The target was the acyl-CoA thioester hydrolase YbgC from Aeromonadales.

Target sequence: MSFTINARVYYEDTDAGGIVYHANYLKFTERARTDWLRQLDISQDKMLKEGVGFVISRINARFIKSARLDDMLTISCIPVRVRRVGISFFQQIFNDSGELLFEMECDIAYLDLKKGLPMRMDGPAMDFALSQVPADISDMRVK

Starting minibinder sequence: MRIRITFKGGQLRIEVFFFFSSKSVKKMVLLEKDSKKDKDKDYDEYEYEVDKYLTDGQLIDLIERALRH

This is the structural model for those sequences.
């Protein structure tokens, strides 16, 4: 079972024709990553005080089928590669009919934001993140 | 940092290049590549240079502006 969140499409997410803006798919996947990262139990206070955080370093995404006003979306977030200095995710968005709408590979880096240099995650955070990588990731790539 | 955004055929690519930019660069530079009407060159490419890294929200806002333009 993959980590997922849900989001309903509101008017603010759509153009005049009720079709979701391309950039909004990135907002949906960002929420899923934020919720997933919360499981690492890295203190928000430590991140703010020390100027440390995760930043996107790469996205490769494919827009497959439009989401529409009032759709209930399921957004997945699967770690597919974990290093002490960053995580690669594979994420998909499905509508309530189970149709694939969007898929994305997303790399994030753990940085000292003041220096712009990689930071290393601690052991417990690494152990959790590694435990969430699926045993078979062969189909977890943007096609 | 430098950010490259490519959009072609329903596929979006974002590449972020981290580097130290001390003191000097506090502007965004928009670089666009035009597609010609009679050619099979139908992609958009944007490059931005920013003196600081962006949060996810700031990056998404930049992408939104680029794709709407």
């Amino acid at each position: 079972m993959s980590f997922t969140i849900n989001a309903r499409v509101y008017y603010e997410d759509t153009d005049a024709g009720g079709i979701v803006y391309h950039a909004n798919y990135l907002k949906f996947t960002e929420r899923a990553r934020t919720d997933w990262l919360r499981q690492l139990d890295i203190s928000q206070d430590k991140m703010l005080k020390e100027g440390v955080g995760f930043v996107i370093s790469r996205i490769n995404a494919r827009f497959i089928k439009s989401a529409r006003l009032d759709d209930m979306l399921t957004i997945s977030c699967i770690p597919v590669r974990v290093r002490r200095v960053g995580i690669s995710f594979f994420q998909q968005i499905f509508n309530d009919s189970g149709e694939l709408l969007f898929e994305m590979e997303c790399d994030i880096a753990y940085l000292d934001l003041k220096k712009g240099l990689p930071m290393r995650m601690d052991g417990p955070a690494m152990d959790f993140a590694l435990s969430q990588v699926p045993a078979d990731i062969s189909d977890m790539r943007v096609k | 940092m430098r950010i490259r955004i490519t959009f072609k055929g329903g596929q979006l690519r974002i590449e972020v290049f981290f580097f130290f930019s001390s003191k000097s660069v506090k502007k965004m530079v928009l670089l666009e590549k035009d597609s010609k009407k009679d050619k099979d060159k139908d992609y958009d490419e944007y490059e931005y240079e920013v003196d600081k890294y962006l949060t996810d929200g700031q990056l998404i806002d930049l992408i939104e502006r680029a794709l709407r333009h």

Every structure and outcome described here was predicted, and none rests on a binding measurement.

## Design 1: I14W

The swap I14W, in the binder's second strand, was computed to be strongly unfavorable relative to the starting sequence. Binder I14 had shared backbone hydrogen bonding with target I59 and rested against that residue. With tryptophan in its place, the binder could not be reliably positioned on the target. The indole ring was probably too large to fit where the two strands paired.

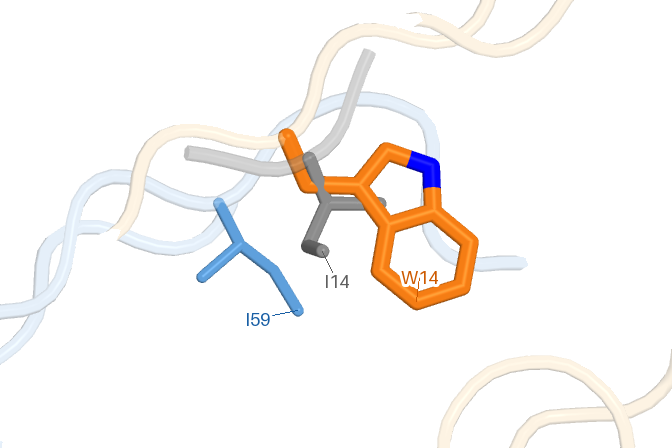
I14W beside target I59, with the old side chain in gray, the new one in orange and the target residue in blue. Dashes in these pictures mark polar contacts in a single prediction; a bond that most other predictions lack is treated as absent in the text.

## Design 2: F7W/L12Q

F7W/L12Q greatly underperformed the parent sequence in silico. F7, in the binder's first strand, had touched target H22 and F63. L12, in the second, had lain against target L26 and F63 while pairing with the backbone of A61. No dependable docking emerged for the variant. Extra bulk or new polarity could have disturbed this largely hydrophobic patch, but the two effects could not be separated.

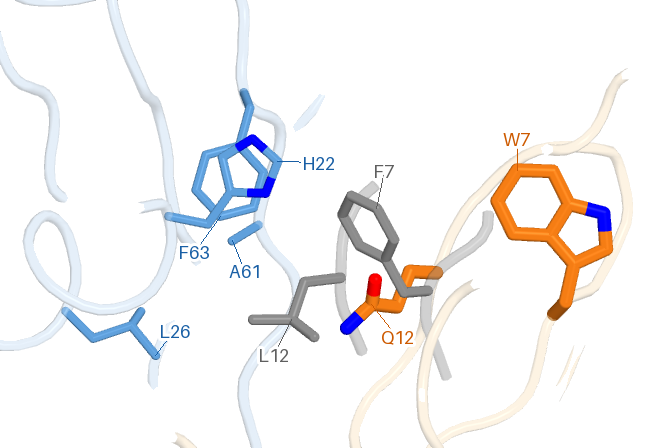
F7W/L12Q laid onto the parent's pose, with target H22, L26, A61 and F63.

## Design 3: V16W/D56M

The design carrying V16W/D56M was predicted to bind far more weakly. Binder V16 had continued the strand pairing at target S57. D56, in the binder's helix, had formed a salt bridge with target R33 and touched I56 and the similarly charged E30. The variant's placement was too uncertain to interpret. Crowding at the strand and loss of the charged partner for R33 were both plausible causes.

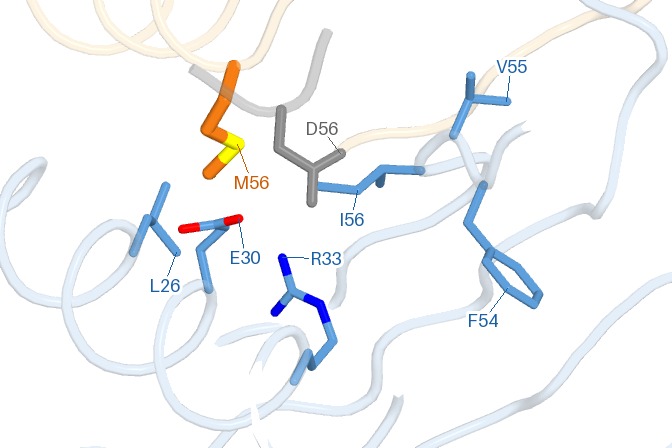
D56M among target L26, E30, R33, F54, V55 and I56.

## Design 4: L12V

On its own, L12V was computed to be highly unfavorable. Valine preserved the backbone bond to target A61 and the contact with F63, but no longer reached L26. Nearby, binder F7 lost target H22 and F63, and binder L67 came against H22. The shorter side chain seemed to unsettle the surrounding hydrophobic cluster, even though it was chemically similar to leucine.

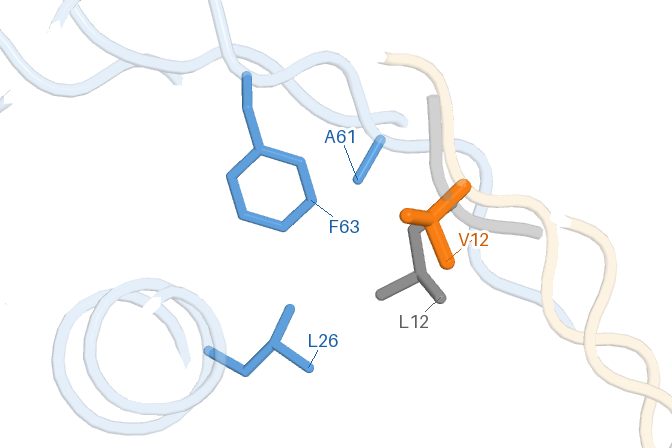
L12V with target L26, A61 and F63.

## Design 5: Y53F/E64K

Y53F/E64K performed about as well as the parent sequence in silico and was not kept. In a binder loop, Y53 had touched target L113, whereas phenylalanine also met L111 and G116. In the helix, lysine retained the contact of E64 with target A23 and added Y21, but brought a positive charge near K27. Among other changes, binder Q11 reached target R62 and K143, while binder L12 lost target L26. Gains and costs may have canceled, or each may have mattered little.

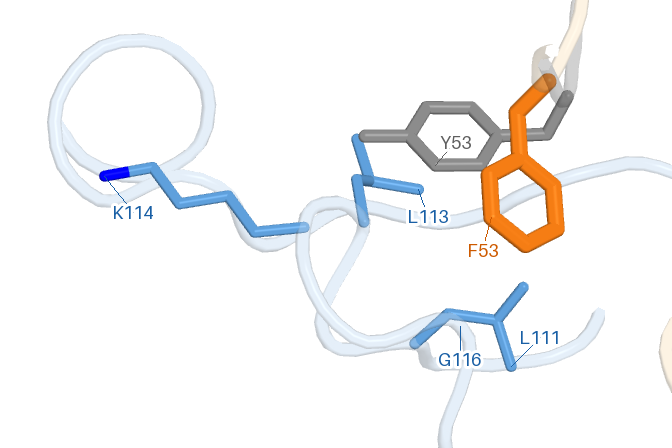
Y53F near target L111, L113, K114 and G116.

## Design 6: E15M

Predicted binding was essentially unchanged by E15M, and the parent sequence stood. E15, in the binder's second strand, had only grazed target S57, while methionine lay along target R58. Side chains alternate between the faces of a strand, so position 15 probably pointed away from the sensitive face bearing binder L12 and I14.

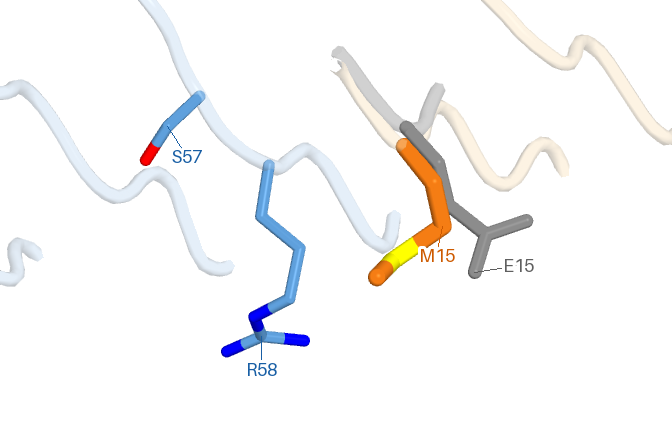
E15M beside target S57 and R58.

## Design 7: L12N/D56R

With L12N/D56R, the binder was predicted to bind much more weakly. Its pose shifted and the strand pairing slipped: binder residue 12 bonded to the backbone of target F63 instead of A61, which now paired with binder I14. Binder F7 and G10 lost their hold on F63. Arginine at position 56 still touched target E30, but the salt bridge to R33 was gone. Either swap could have driven the decline.

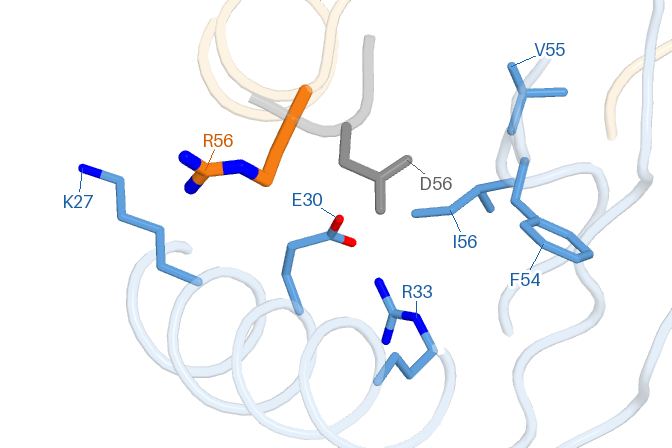
D56R among target K27, E30, R33, F54, V55 and I56.

## Design 8: L54Y

L54Y, in a binder loop, underperformed the parent sequence in silico. Leucine and tyrosine alike made only glancing contact with target V55, so the contacts did not explain the result. An effect on the binder's own loop, just ahead of its helix, was one possibility.

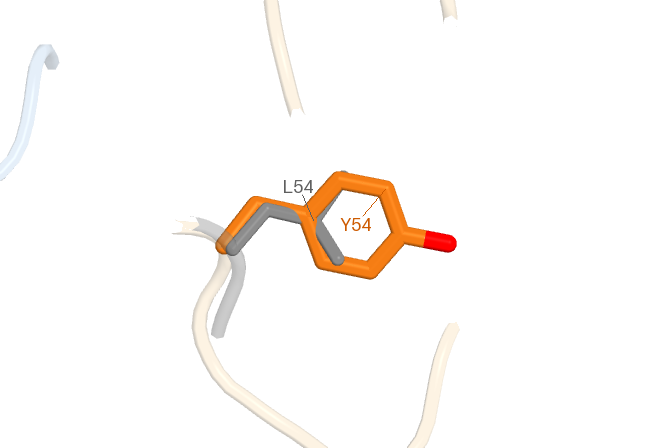
L54Y, with no target residue close enough to be drawn.

## Design 9: I14V

The I14V design was predicted to bind more tightly and became the parent sequence. Like isoleucine, valine paired with the backbone of target I59 and nestled against it, so no new contact accounted for the gain. Both residues are beta-branched and suit a strand, but valine is one carbon smaller. Together with the tryptophan result, this suggested that space at this position was limited.

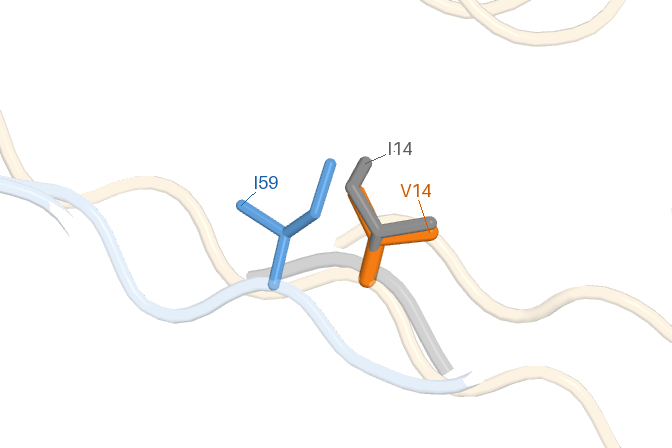
I14V beside target I59.

## Design 10: L12F

Against the new parent sequence, L12F was computed to be strongly unfavorable. Phenylalanine retained the backbone bond to target A61 and the contacts with L26 and F63, and also pressed against I59, A61 and F102. Binder Q11 gained target R62 as well. The wider reach brought no predicted benefit, perhaps because the rigid ring could be accommodated only with strain.

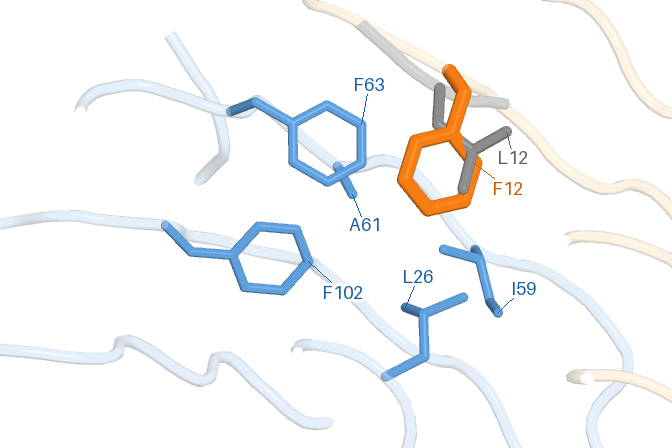
L12F among target L26, I59, A61, F63 and F102.

## Design 11: L12Y

L12Y underperformed by a wide margin in silico. Tyrosine met the same partners as leucine, lying against target L26 and F63 and bonding to the backbone of A61, so these contacts offered no explanation. Since a smaller side chain and two aromatic ones had all fared poorly, the site appeared to select for leucine's particular size and shape.

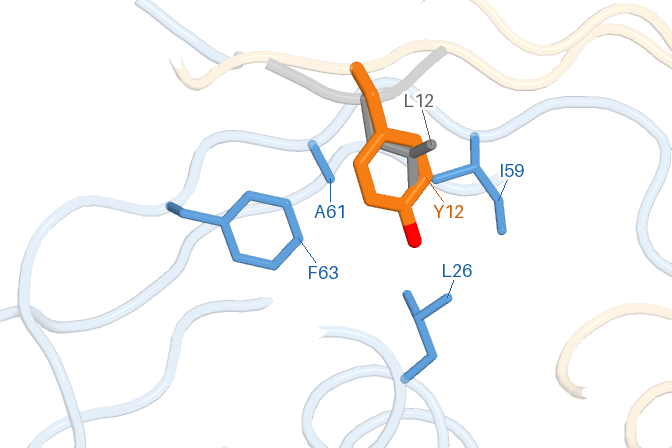
L12Y with target L26, I59, A61 and F63.

## Design 12: F18L

The loop swap F18L was computed to be roughly neutral and was not carried forward. Binder F18 had covered target V55, S57 and L111. Leucine held the latter two and gave up V55, while binder V16 picked up target I56. An aromatic ring seemed dispensable here when another sizable hydrophobic side chain replaced it.

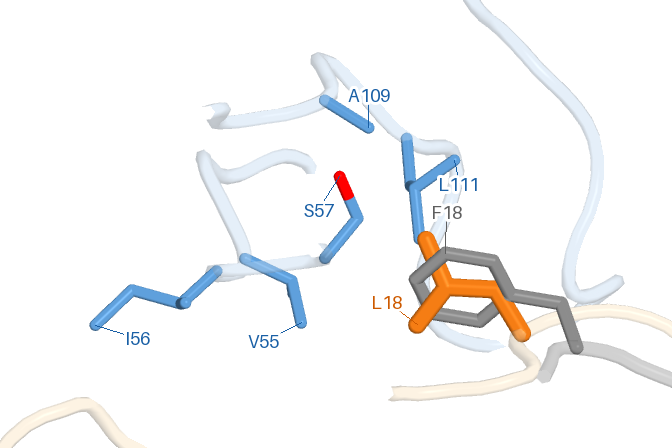
F18L near target V55, I56, S57, A109 and L111.

## Design 13: Q11R/F19I

Q11R/F19I left predicted binding about where it was, and neither swap was retained. Q11, in the binder's second strand, had hydrogen-bonded to target N60. Arginine instead lay against target R62 and K143 and bonded to the K143 backbone, although repulsion from R62 may have offset any benefit. Neither residue at binder loop position 19 engaged the target consistently.

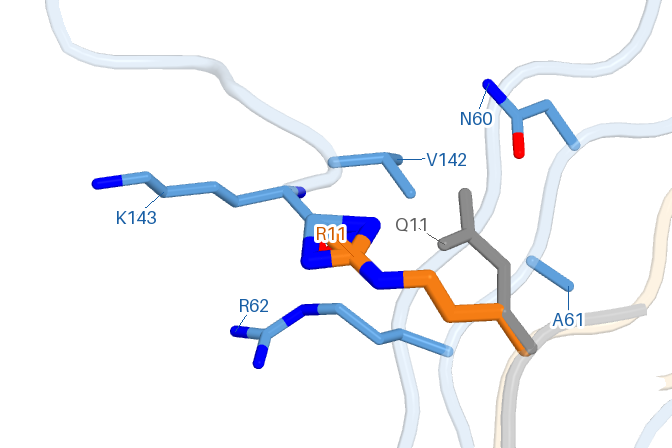
Q11R with target N60, A61, R62, V142 and K143.

## Design 14: L12K

The L12K design was predicted to bind far more weakly than the parent sequence. The binder moved, and lysine touched target H22 and F63, with its backbone bond transferred from A61 to F63. Binder F7 and G10 lost target F63, while binder R13 reached R62 and K143. This resembled the slip seen with L12N/D56R, now from a single swap. The cost of burying a charge in leucine's hydrophobic site was a likely cause.

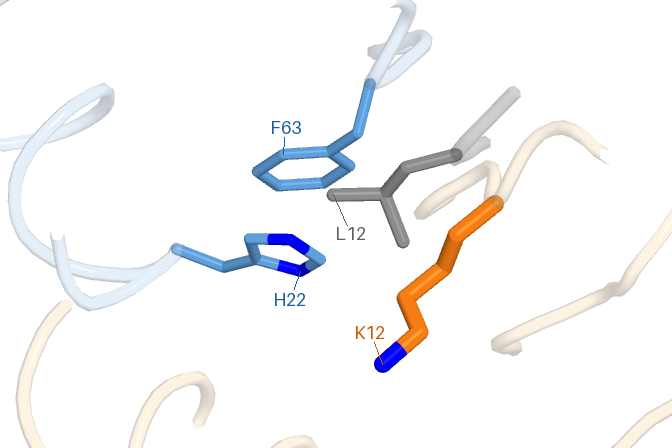
L12K with target H22 and F63, the old binder laid onto the new pose.

## Design 15: G10N/F20P

G10N/F20P, which altered two binder loops, outperformed the parent sequence in silico, and both swaps were carried forward alongside I14V. Asparagine kept glycine's backbone pairing with target F63, while its side chain leaned on that residue and hydrogen-bonded to its backbone. Binder F20 had spanned target G116, L117 and P118, whereas proline touched only L117.

Elsewhere, binder F18 reached target P118 and binder K52 bonded to the backbone of target K114. Binder Q11 traded target N60 for R62, and binder Y53 lost target G116. Asparagine may have secured one end of the paired strand and proline stiffened the loop beyond the other, but neither swap was tested alone.

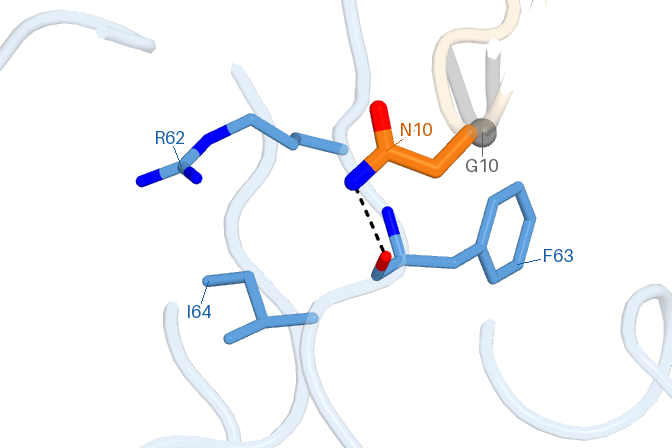
G10N beside target R62, F63 and I64.

## Design 16: E15R/V16A

The strand swaps E15R/V16A were computed to make little difference, so the parent sequence was retained. Where glutamate had brushed target S57, arginine rested against R58. Alanine preserved both the backbone bond and the contact that valine had made with S57. Among other adjustments, binder R13 bonded to target N60 and binder D56 lost its bond to the backbone of target I56. Backbone pairing seemed to matter more at position 16 than valine's extra bulk.

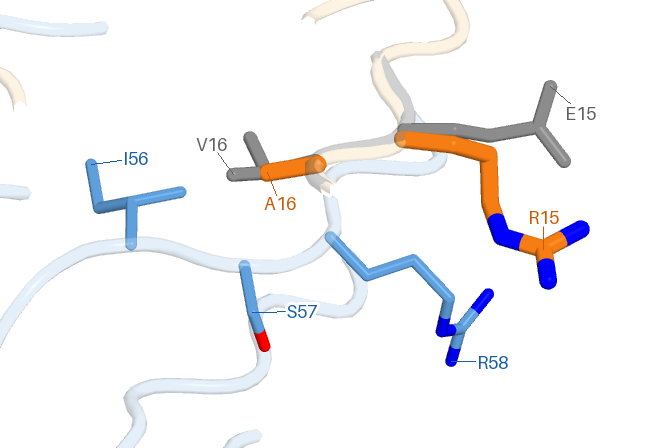
E15R/V16A with target I56, S57 and R58.

## Design 17: F19I

Tested alone, F19I roughly matched the parent sequence in silico and was not adopted. Both side chains at this binder loop position merely skimmed target L117. Neighboring binder P20 lost its contact with L117 at no evident cost, suggesting that this edge of the interface contributed little.

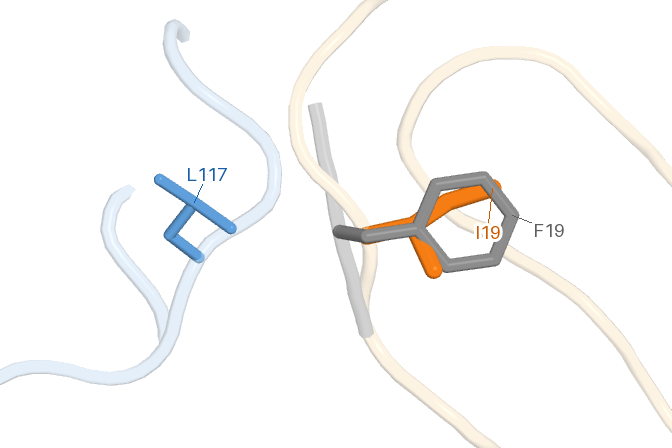
F19I near target L117.

## What the predictions favored

The best design overall was design 15, which carried G10N/I14V/F20P and was predicted to bind more tightly than the starting sequence, with a confidently modelled interface.

Final binder sequence: MRIRITFKGNQLRVEVFFFPSSKSVKKMVLLEKDSKKDKDKDYDEYEYEVDKYLTDGQLIDLIERALRH

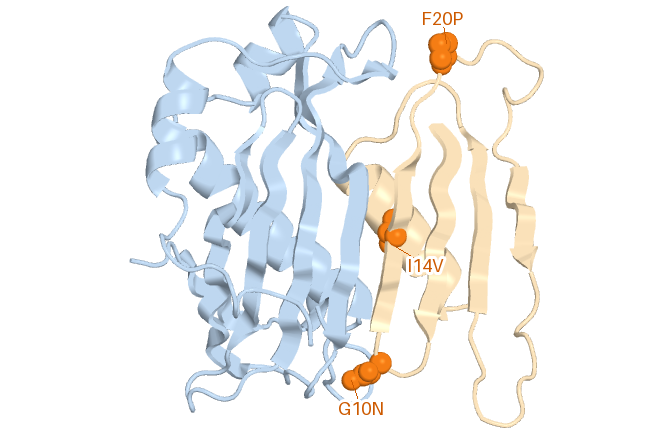
The whole final complex, with the target in pale blue, the binder in pale orange and the side chains changed by G10N/I14V/F20P as orange spheres.

The predictions favored a binder that paired with the edge of the target's sheet, with binder positions 10, 12, 14 and 16 bonded to the backbones of target F63, A61, I59 and S57, respectively. Position 12 called for leucine, since smaller, aromatic and charged replacements were each strongly unfavorable. Position 14 preferred compact valine to isoleucine and did not tolerate tryptophan. Position 16 accepted valine or alanine, while tryptophan there appeared only in a strongly unfavorable pair. Asparagine at 10 and proline at 20 were favored together.

Around this strand, binder F7 met target F63, and a hydrophobic residue at 18, either phenylalanine or leucine, covered target S57 and L111. The binder's helix laid L59 against target I56, and I60 and I63 against target L26, though these positions were never varied. Binder D56 supplied the salt bridge to target R33 and seemed worth keeping, but it was replaced only alongside other swaps. Binder positions 11, 15, 19, 53 and 64 tolerated the changes tried.

The predictions argued against large rings at positions 12 and 14, polar or charged residues at 12, and tyrosine at 54. They also gave no reason to add contacts for their own sake: close fit and an undisturbed strand register appeared to count for more.